Target, a bacterial cyclase involved in making the lipopeptide siderophore taiwachelin: MSTIEESIDVRVPVQVAYQQWSRFEEFPRFMDGVEEVRQLDDRRLHWRAEVGGKQKEWDAEITQNVPDQCIAWRSVAGAENSGQVNFTALDAGATRVSVRMNYETEGVVEAVGDAAGVLKRKVEGDLKRFKDFIEARA

Starting antibody Fv, heavy and light variable domains: VH: EVKLVESGEGLVKPGGSLKLSCAASGFTFSRHEMSWVRQTPEKRLDWVAYINAVGSSTYYADTVKGRFTISRDNARNTLYLQMSSLKSEDTAMYYCTRERTIFPLPYMDVWGTGTTVTVSS VL: DIVMTQSQKFMSTSVGDRVSVTCKASQNVGNNVAWYQQKSGQSPKVVIYSASIRHSGVPDRFTGSGSGTDFTLTISNVQSEDLAEYFCHQFYTWPDTFGGGTKLEIK

The predicted pose of the binder on its target:
Amino acid sequence: MSTIEESIDVRVPVQVAYQQWSRFEEFPRFMDGVEEVRQLDDRRLHWRAEVGGKQKEWDAEITQNVPDQCIAWRSVAGAENSGQVNFTALDAGATRVSVRMNYETEGVVEAVGDAAGVLKRKVEGDLKRFKDFIEARA
Amino acid sequence: EVKLVESGEGLVKPGGSLKLSCAASGFTFSRHEMSWVRQTPEKRLDWVAYINAVGSSTYYADTVKGRFTISRDNARNTLYLQMSSLKSEDTAMYYCTRERTIFPLPYMDVWGTGTTVTVSS
Amino acid sequence: DIVMTQSQKFMSTSVGDRVSVTCKASQNVGNNVAWYQQKSGQSPKVVIYSASIRHSGVPDRFTGSGSGTDFTLTISNVQSEDLAEYFCHQFYTWPDTFGGGTKLEIK
């Protein structure tokens, strides 16, 4: 099992950052390659996204949802990942958004760096798009 | 131990039908996407069909579209390929395969032992 | 459909040598390429995925390289157990397509 962790500071109050992230069906507005996220019930999500150049669908479950603090998830079927986003108030108008992703590796530990790098760049890009998105609305 | 074992081999005439099965063990079958890949007598590998983990989304190679149906029974840990209107070009060793997707990194990591389909007059 | 071309059908080598198997995609597939090893009478086994990542249990003498359209599987310090046919595979888009295979022979 391997972990990546990325963060970005956004100029919005922690409540604003958390509330936007909790609107899961709006994820396509800032996550690259995500075409649709549909909330099935309080904890279940259906995703449709590009993986490589293929359109794929899978389900995920929200495992923790603590207002203004964190949201955690895992895949139920399909894409194999789990993760957590944490929200830390830096001051009344600024928030650190930190994403930690866990994934199972099939390579030798020393060779896993390329896979981790691809996932890391994806998460960094999405966090940057989130920052641009939320700060334009503030 | 992760294993995929195909069955349903047969010799059929052109126009005939055959159903292949793939028994999965050693992993949580319902969490994984699956495909069928065939290897012709000339050793060429041809992807045949894909099904997502819950069974709601499928894709087919153009050469089998309308003739083959991929399906799965997650309660029985079994993948299926229903083949109809068989042609001599369908003669091959058929493999089921497991796909893993560590989003956004897909890869196909487990191949079955294979089962032979021969279409001949 | 994306055509994957392995221009060498056969390659001969000796134990201890270094050999490179090449694969060319007809259009850009990024790093969405895997390499499979198939020994006589066996199913294919993945050796490399995402162009350069070794699958678990694969010796570090196997390396994958390339991106876009040109891909290479390199086996350094070739061993007798490396006698097999090697296939490249693009999984960028459906239909998935495979190279025609390169059969490695050990002298």
């Amino acid at each position: 099992m391997s972990t990546i962790e990325e963060s970005i500071d956004v100029r919005v109050p922690v409540q604003v950052a958390y509330q936007q992230w909790s609107r899961f069906e709006e994820f396509p507005r800032f996550m690259d390659g995500v075409e649709e996220v549909r909330q099935l019930d309080d904890r279940r999500l259906h995703w449709r996204a590009e993986v490589g150049g293929k359109q794929k669908e899978w389900d995920a479950e929200i495992t923790q949802n603590v207002p203004d603090q964190c949201i955690a998830w895992r895949s139920v079927a399909g894409a194999e990942n789990s993760g957590q986003v944490n929200f830390t108030a830096l001051d009344a108008g600024a928030t650190r958004v930190s994403v930690r992703m866990n994934y199972e590796t099939e390579g030798v530990v020393e060779a896993v760096g390329d896979a981790a790098g691809v996932l890391k760049r994806k998460v960094e890009g999405d966090l940057k798009r989130f920052k641009d998105f939320i700060e334009a609305r503030a | 131990e992760v294993k995929l074992v195909e069955s349903g081999e047969g010799l059929v005439k052109p126009g005939g039908s055959l159903k292949l099965s793939c028994a999965a063990s050693g992993f949580t079958f319902s969490r994984h996407e699956m495909s069928w890949v065939r290897q012709t007598p000339e050793k060429r590998l041809d992807w045949v069909a894909y099904i997502n983990a819950v069974g709601s989304s499928t894709y087919y190679a153009d050469t089998v579209k309308g003739r083959f149906t991929i399906s799965r029974d997650n309660a029985r840990n079994t993948l299926y390929l229903q083949m109809s209107s068989l042609k001599s070009e369908d003669t091959a060793m058929y493999y089921c395969t497991r796909e893993r997707t560590i989003f956004p990194l897909p890869y196909m990591d487990v191949w079955g032992t294979g089962t032979t389909v021969t279409v001949s007059s | 459909d994306i055509v994957m071309t392995q221009s060498q059908k056969f390659m001969s080598t000796s134990v201890g040598d270094r050999v490179s198997v090449t694969c060319k995609a007809s259009q850009n597939v990024g790093n969405n390429v895997a390499w499979y090893q198939q020994k006589s009478g066996q199913s294919p086994k993945v050796v490399i995925y995402s162009a350069s990542i070794r699958h678990s249990g694969v010796p570090d003498r196997f390396t994958g390289s390339g991106s876009g359209t040109d891909f290479t599987l390199t086996i350094s310090n070739v061993q007798s157990e490396d006698l097999a046919e090697y296939f490249c595979h693009q999984f960028y888009t459906w239909p998935d397509t495979f190279g025609g295979g390169t059969k490695l022979e050990i002298k």

The site on the target included strand residues V51, K54 and K56, loops bearing E80, E104 and E106, and a helix with A115, V118 and L119. At the start, heavy CDR-H3 lay against the nonpolar residues, while heavy E33, heavy E99 and light D96 paired with the lysines. Numbering runs sequentially along each chain. All structures and effects described here came from a predictive model, and none was measured.

## Round 1

Heavy Y107R + light F91L left computed binding essentially unchanged. Heavy Y107, in CDR-H3, had only grazed target E106, and arginine found no lasting partner despite the acid nearby. In light CDR-L3, leucine brushed target K54 just as phenylalanine had. The starting Fv remained the working design.

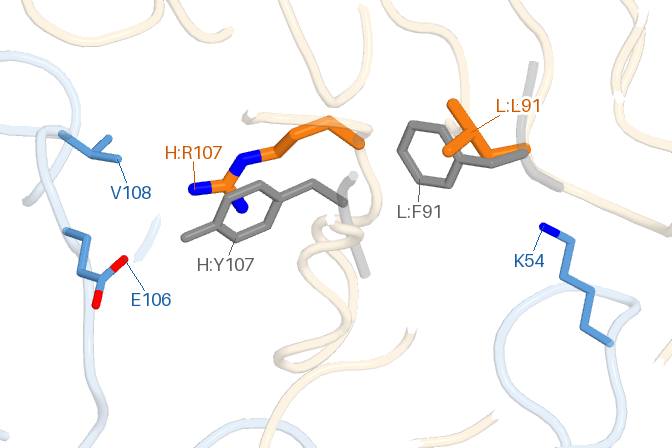
Light F91L + heavy Y107R near target K54, E106 and V108, with old side chains gray, new ones orange and target residues blue. The close-ups each come from a single predicted structure, whose polar contacts are dashed; only those that persist from model to model count as bonds in the text.

## Round 2

Heavy H32Y + light T93N was predicted to strengthen binding. Both positions, in CDR-H1 and CDR-L3, stayed peripheral: the tyrosine skimmed target E106 as well as E80, and the asparagine remained loosely beside target G53 and K54. The pose shifted, however, bringing heavy I102 against target L119, heavy F103 against target V34, and heavy T28 into a hydrogen bond with target E106. The benefit may have come from this reseating, though neither substitution was tested alone. Both entered the working design.

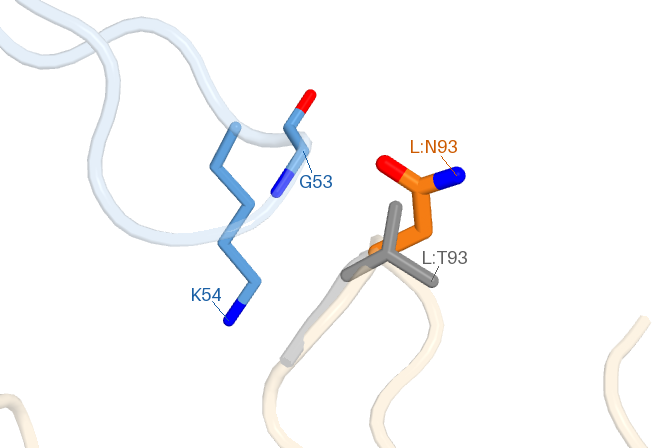
Light T93N beside target G53 and K54.

## Round 3

With heavy F103T + light W94R, predicted binding was far weaker, and the model could no longer place the antibody reliably. Heavy F103 had nestled among target V34, A49, V51, W58 and K122, a largely nonpolar space that threonine is probably too small to fill. Light W94 had rested on target K54 and K56, where arginine would add like charge. Either could have been responsible, and both were discarded.

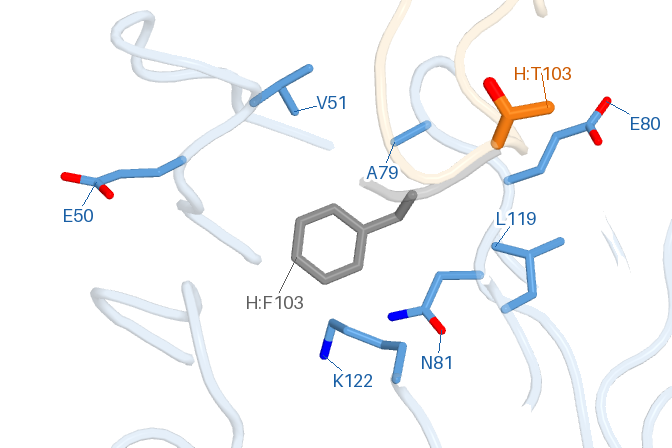
Heavy F103T, with the variant laid onto the earlier pose, among target V51, E80, N81 and K122.

## Round 4

Heavy T101N was predicted to diminish binding. This CDR-H3 threonine had contacted target V51 and A79 and shared a backbone hydrogen bond with target E80. In a shifted pose, asparagine lay against target G78 instead, and heavy R100 lost its salt bridge to target E80. The loop apparently seated less well, and threonine was retained.

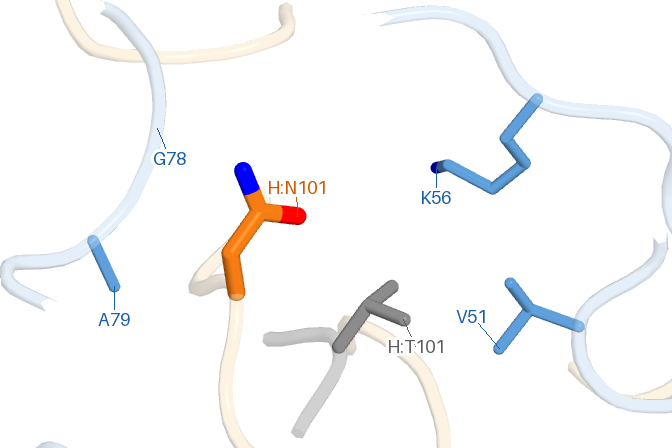
Heavy T101N near target V51, K56, G78 and A79.

## Round 5

Computed binding went up with heavy P106S. The CDR-H3 proline had leaned on target V51, whereas serine formed a hydrogen bond with target K56. Heavy T101 also bonded to that lysine, and heavy R98 gained a salt bridge to target E106. A hydroxyl suits a lysine's charged tip, and these polar gains plausibly outweighed some lost packing on the target helix. The serine was carried forward.

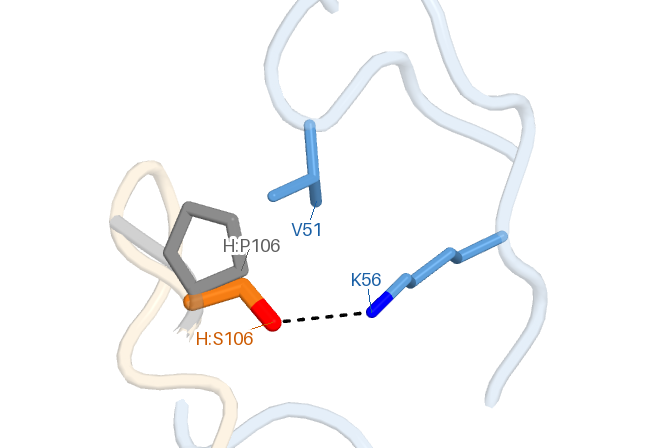
Heavy P106S beside target V51 and K56.

## Round 6

Heavy T101N + heavy Y107I was predicted to stabilize the complex. This time asparagine preserved the threonine's contacts with target V51, A79, K56 and E80, while neither residue at heavy 107 steadily touched the target. Elsewhere, heavy V2 met target G107 and heavy F27 and T28 engaged target E106, although heavy S106 lost its bond to target K56.

The contrast with round 4 suggested that the effect of asparagine depended on its neighbors, now heavy S106 and I107. The isoleucine may have acted through loop shape, but its share was not isolated. Both substitutions joined the working design.

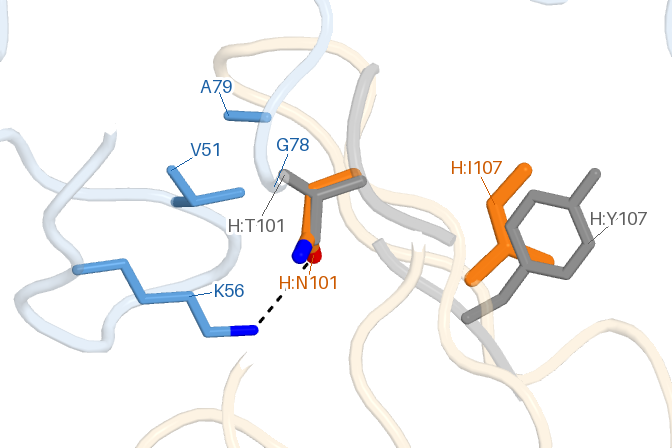
Heavy T101N + heavy Y107I, with target V51, K56, G78 and A79.

## Round 7

Heavy S106G + light S56G was predicted to weaken binding sharply. Heavy S106 had been only loosely near target V51, G52 and K56, and light S56, in CDR-L2, near target V109 and E110. The glycines touched even less, the pose moved, and heavy V2 and F27 left the target. Such faint direct contacts hardly explain so large an effect; added backbone flexibility is one possibility. Both serines stayed.

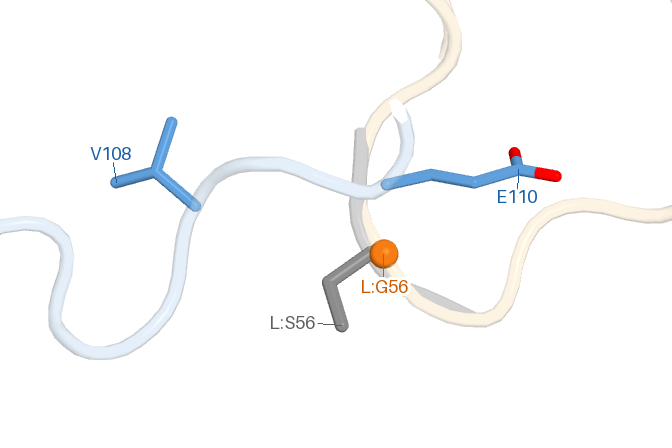
Light S56G near target V108 and E110, with the old binder laid onto the new pose.

## Round 8

Computed binding went down with heavy R31L + light F91D. Heavy R31, in CDR-H1, had formed salt bridges with target E104 and E106. Leucine kept the backbone bond to target G78 and reached target A77, but could not complement the acidic loop. At light 91, aspartate lay against target G52 as phenylalanine had. Lost charge pairing is a reasonable explanation, though the aspartate may have contributed. Neither was adopted.

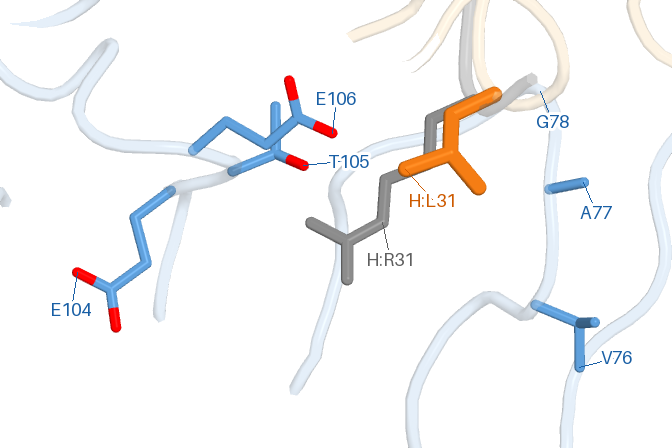
Heavy R31L with target A77, G78, E104 and E106.

## Round 9

Heavy F103K + heavy P104S was predicted to destabilize the complex severely. Heavy F103 had been surrounded by target V34, A49, E50, W58, N81 and K122, while heavy P104 rested on target K122 and made a backbone bond to target G52. In the altered pose, lysine and serine merely brushed target V51. Trading an aromatic ring and a rigid proline for flexible polar residues probably unseated the tip of CDR-H3. The pair was dropped.

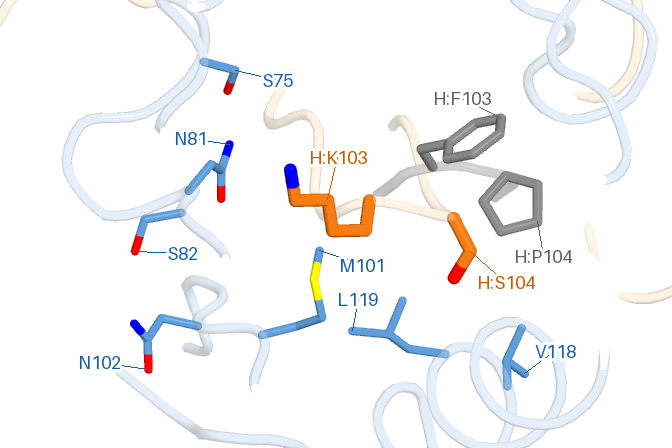
Heavy F103K + heavy P104S, with target N81, V118 and L119 among the residues drawn.

## Round 10

Predicted binding was much weaker with heavy I102V + light R54W. Heavy I102 had spanned target Y103 and L119, but the shorter valine reached only Y103. In CDR-L2, tryptophan gave up the arginine's salt bridge to target D114 and settled against target V109. Both changes thus loosened the hold on the helix region, which may explain the decline. The working design was unchanged.

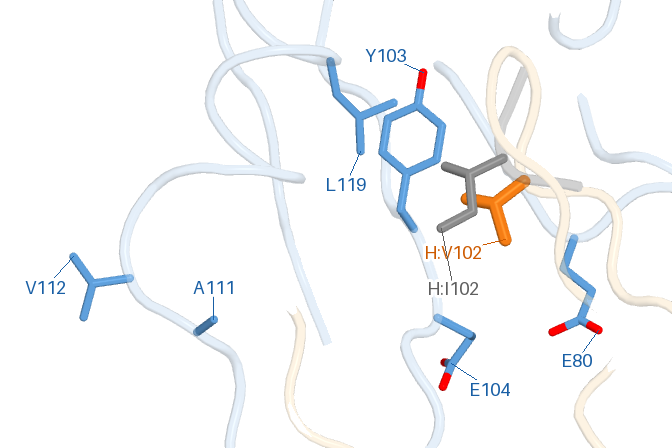
Heavy I102V near target Y103 and L119.

## Round 11

Heavy N101S + heavy L105V was predicted to diminish binding. Serine preserved the hydrogen bonds to target K56 and E80 but no longer pressed on target V51. Heavy L105 had covered target V118 and L119, whereas valine made only glancing contact with target V51, G52 and V118. Each smaller side chain seems to have left nonpolar surface uncovered, and neither was kept.

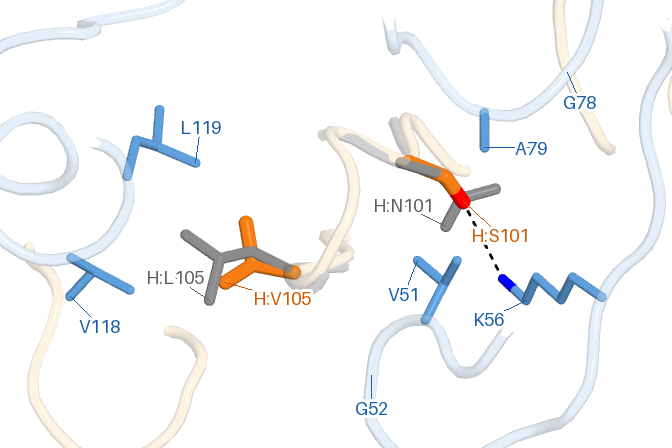
Heavy N101S + heavy L105V with target V51, K56, A79, V118 and L119.

## Round 12

Light I53L made no appreciable difference to computed binding. Leucine occupied the same CDR-L2 contact with target D114, A115 and V118, and light R54 added a backbone hydrogen bond to target D114. This patch appeared to accept either isomer, and isoleucine remained in place.

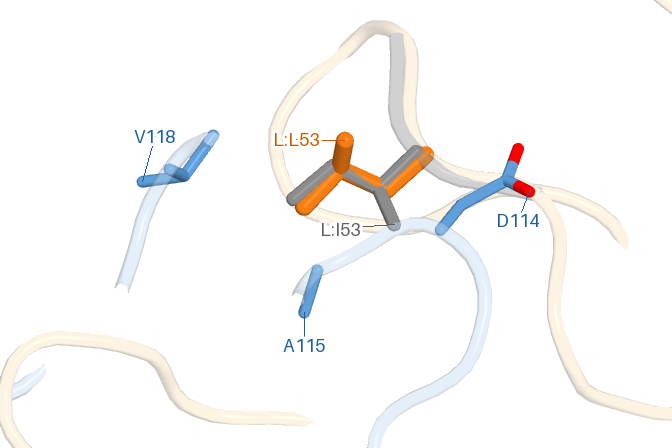
Light I53L against target D114, A115 and V118.

## Round 13

Computed binding went down steeply with heavy Y32K + heavy L105N. Heavy Y32 had skimmed target E104 and E106, yet lysine formed no steady contact with either acid. Asparagine at heavy 105 abandoned target V118 and L119 and, in a changed pose, hovered by target residues 51 to 54. A polar amide is a poor match for that nonpolar helix face, consistent with round 11, although both rounds included another substitution. The pair was set aside.

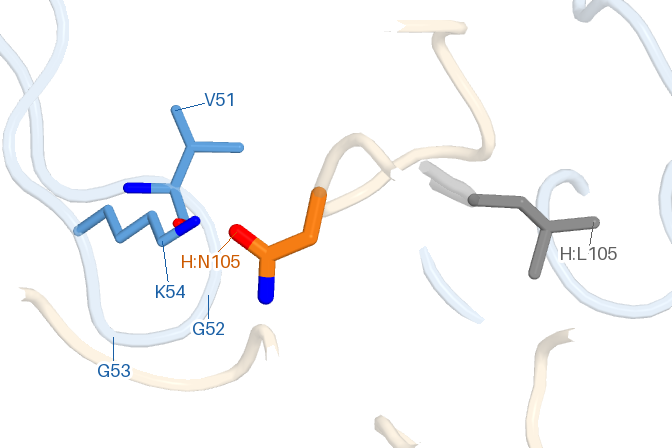
Heavy L105N near target V51, G52, G53 and K54, with the old binder laid onto the new pose.

## Round 14

Heavy N101I was predicted to weaken binding. Isoleucine kept the backbone bond to target E80 and lay against target K56, G78 and A79, but it lost contact with target V51 and could not hydrogen-bond to the lysine. Heavy R31 also lost its salt bridge to target E104. In this loop context a polar side chain seemed preferable, so asparagine stayed.

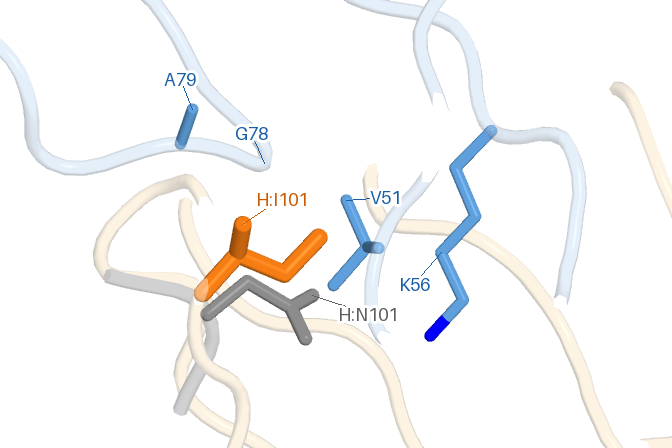
Heavy N101I among target V51, K56, G78 and A79.

## The resulting design

The best design was the one reached in round 6, carrying heavy H32Y + T101N + P106S + Y107I and light T93N. Its predicted binding was far stronger than that of the starting Fv, and its interface was modelled with confidence.

Its sequence: VH: EVKLVESGEGLVKPGGSLKLSCAASGFTFSRYEMSWVRQTPEKRLDWVAYINAVGSSTYYADTVKGRFTISRDNARNTLYLQMSSLKSEDTAMYYCTRERNIFPLSIMDVWGTGTTVTVSS VL: DIVMTQSQKFMSTSVGDRVSVTCKASQNVGNNVAWYQQKSGQSPKVVIYSASIRHSGVPDRFTGSGSGTDFTLTISNVQSEDLAEYFCHQFYNWPDTFGGGTKLEIK

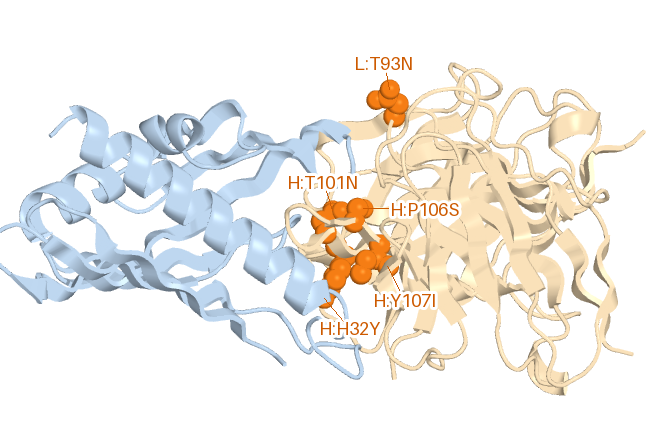
The final complex, with the target pale blue, the binder pale orange and side chains that differ from the start as orange spheres.

## What the predictions favor

The predictions favor a nonpolar CDR-H3 tip: an aromatic ring at heavy 103 against target V34, A49 and W58, proline at heavy 104, and full-sized aliphatic residues at heavy 102 and 105 to reach target L119 and V118. Light 53 can meet the same helix with isoleucine or leucine. Flanking the tip, they favor serine at heavy 106 and, alongside it and heavy I107, asparagine at heavy 101 to bond with target K56.

Around this core, the modelled interface pairs opposite charges. Heavy R31 meets target E104 and E106, heavy R100 meets target E80, and light R54 meets target D114. Heavy E33 and E99 face target K56, and light D96 faces target K54.

The changes to avoid, judged mostly from paired substitutions, are shrinking the tip or making it polar, removing the arginines at heavy 31 or light 54, and introducing glycine at heavy 106 together with light 56. Placing a basic residue near the acidic loop did not by itself produce a predicted salt bridge.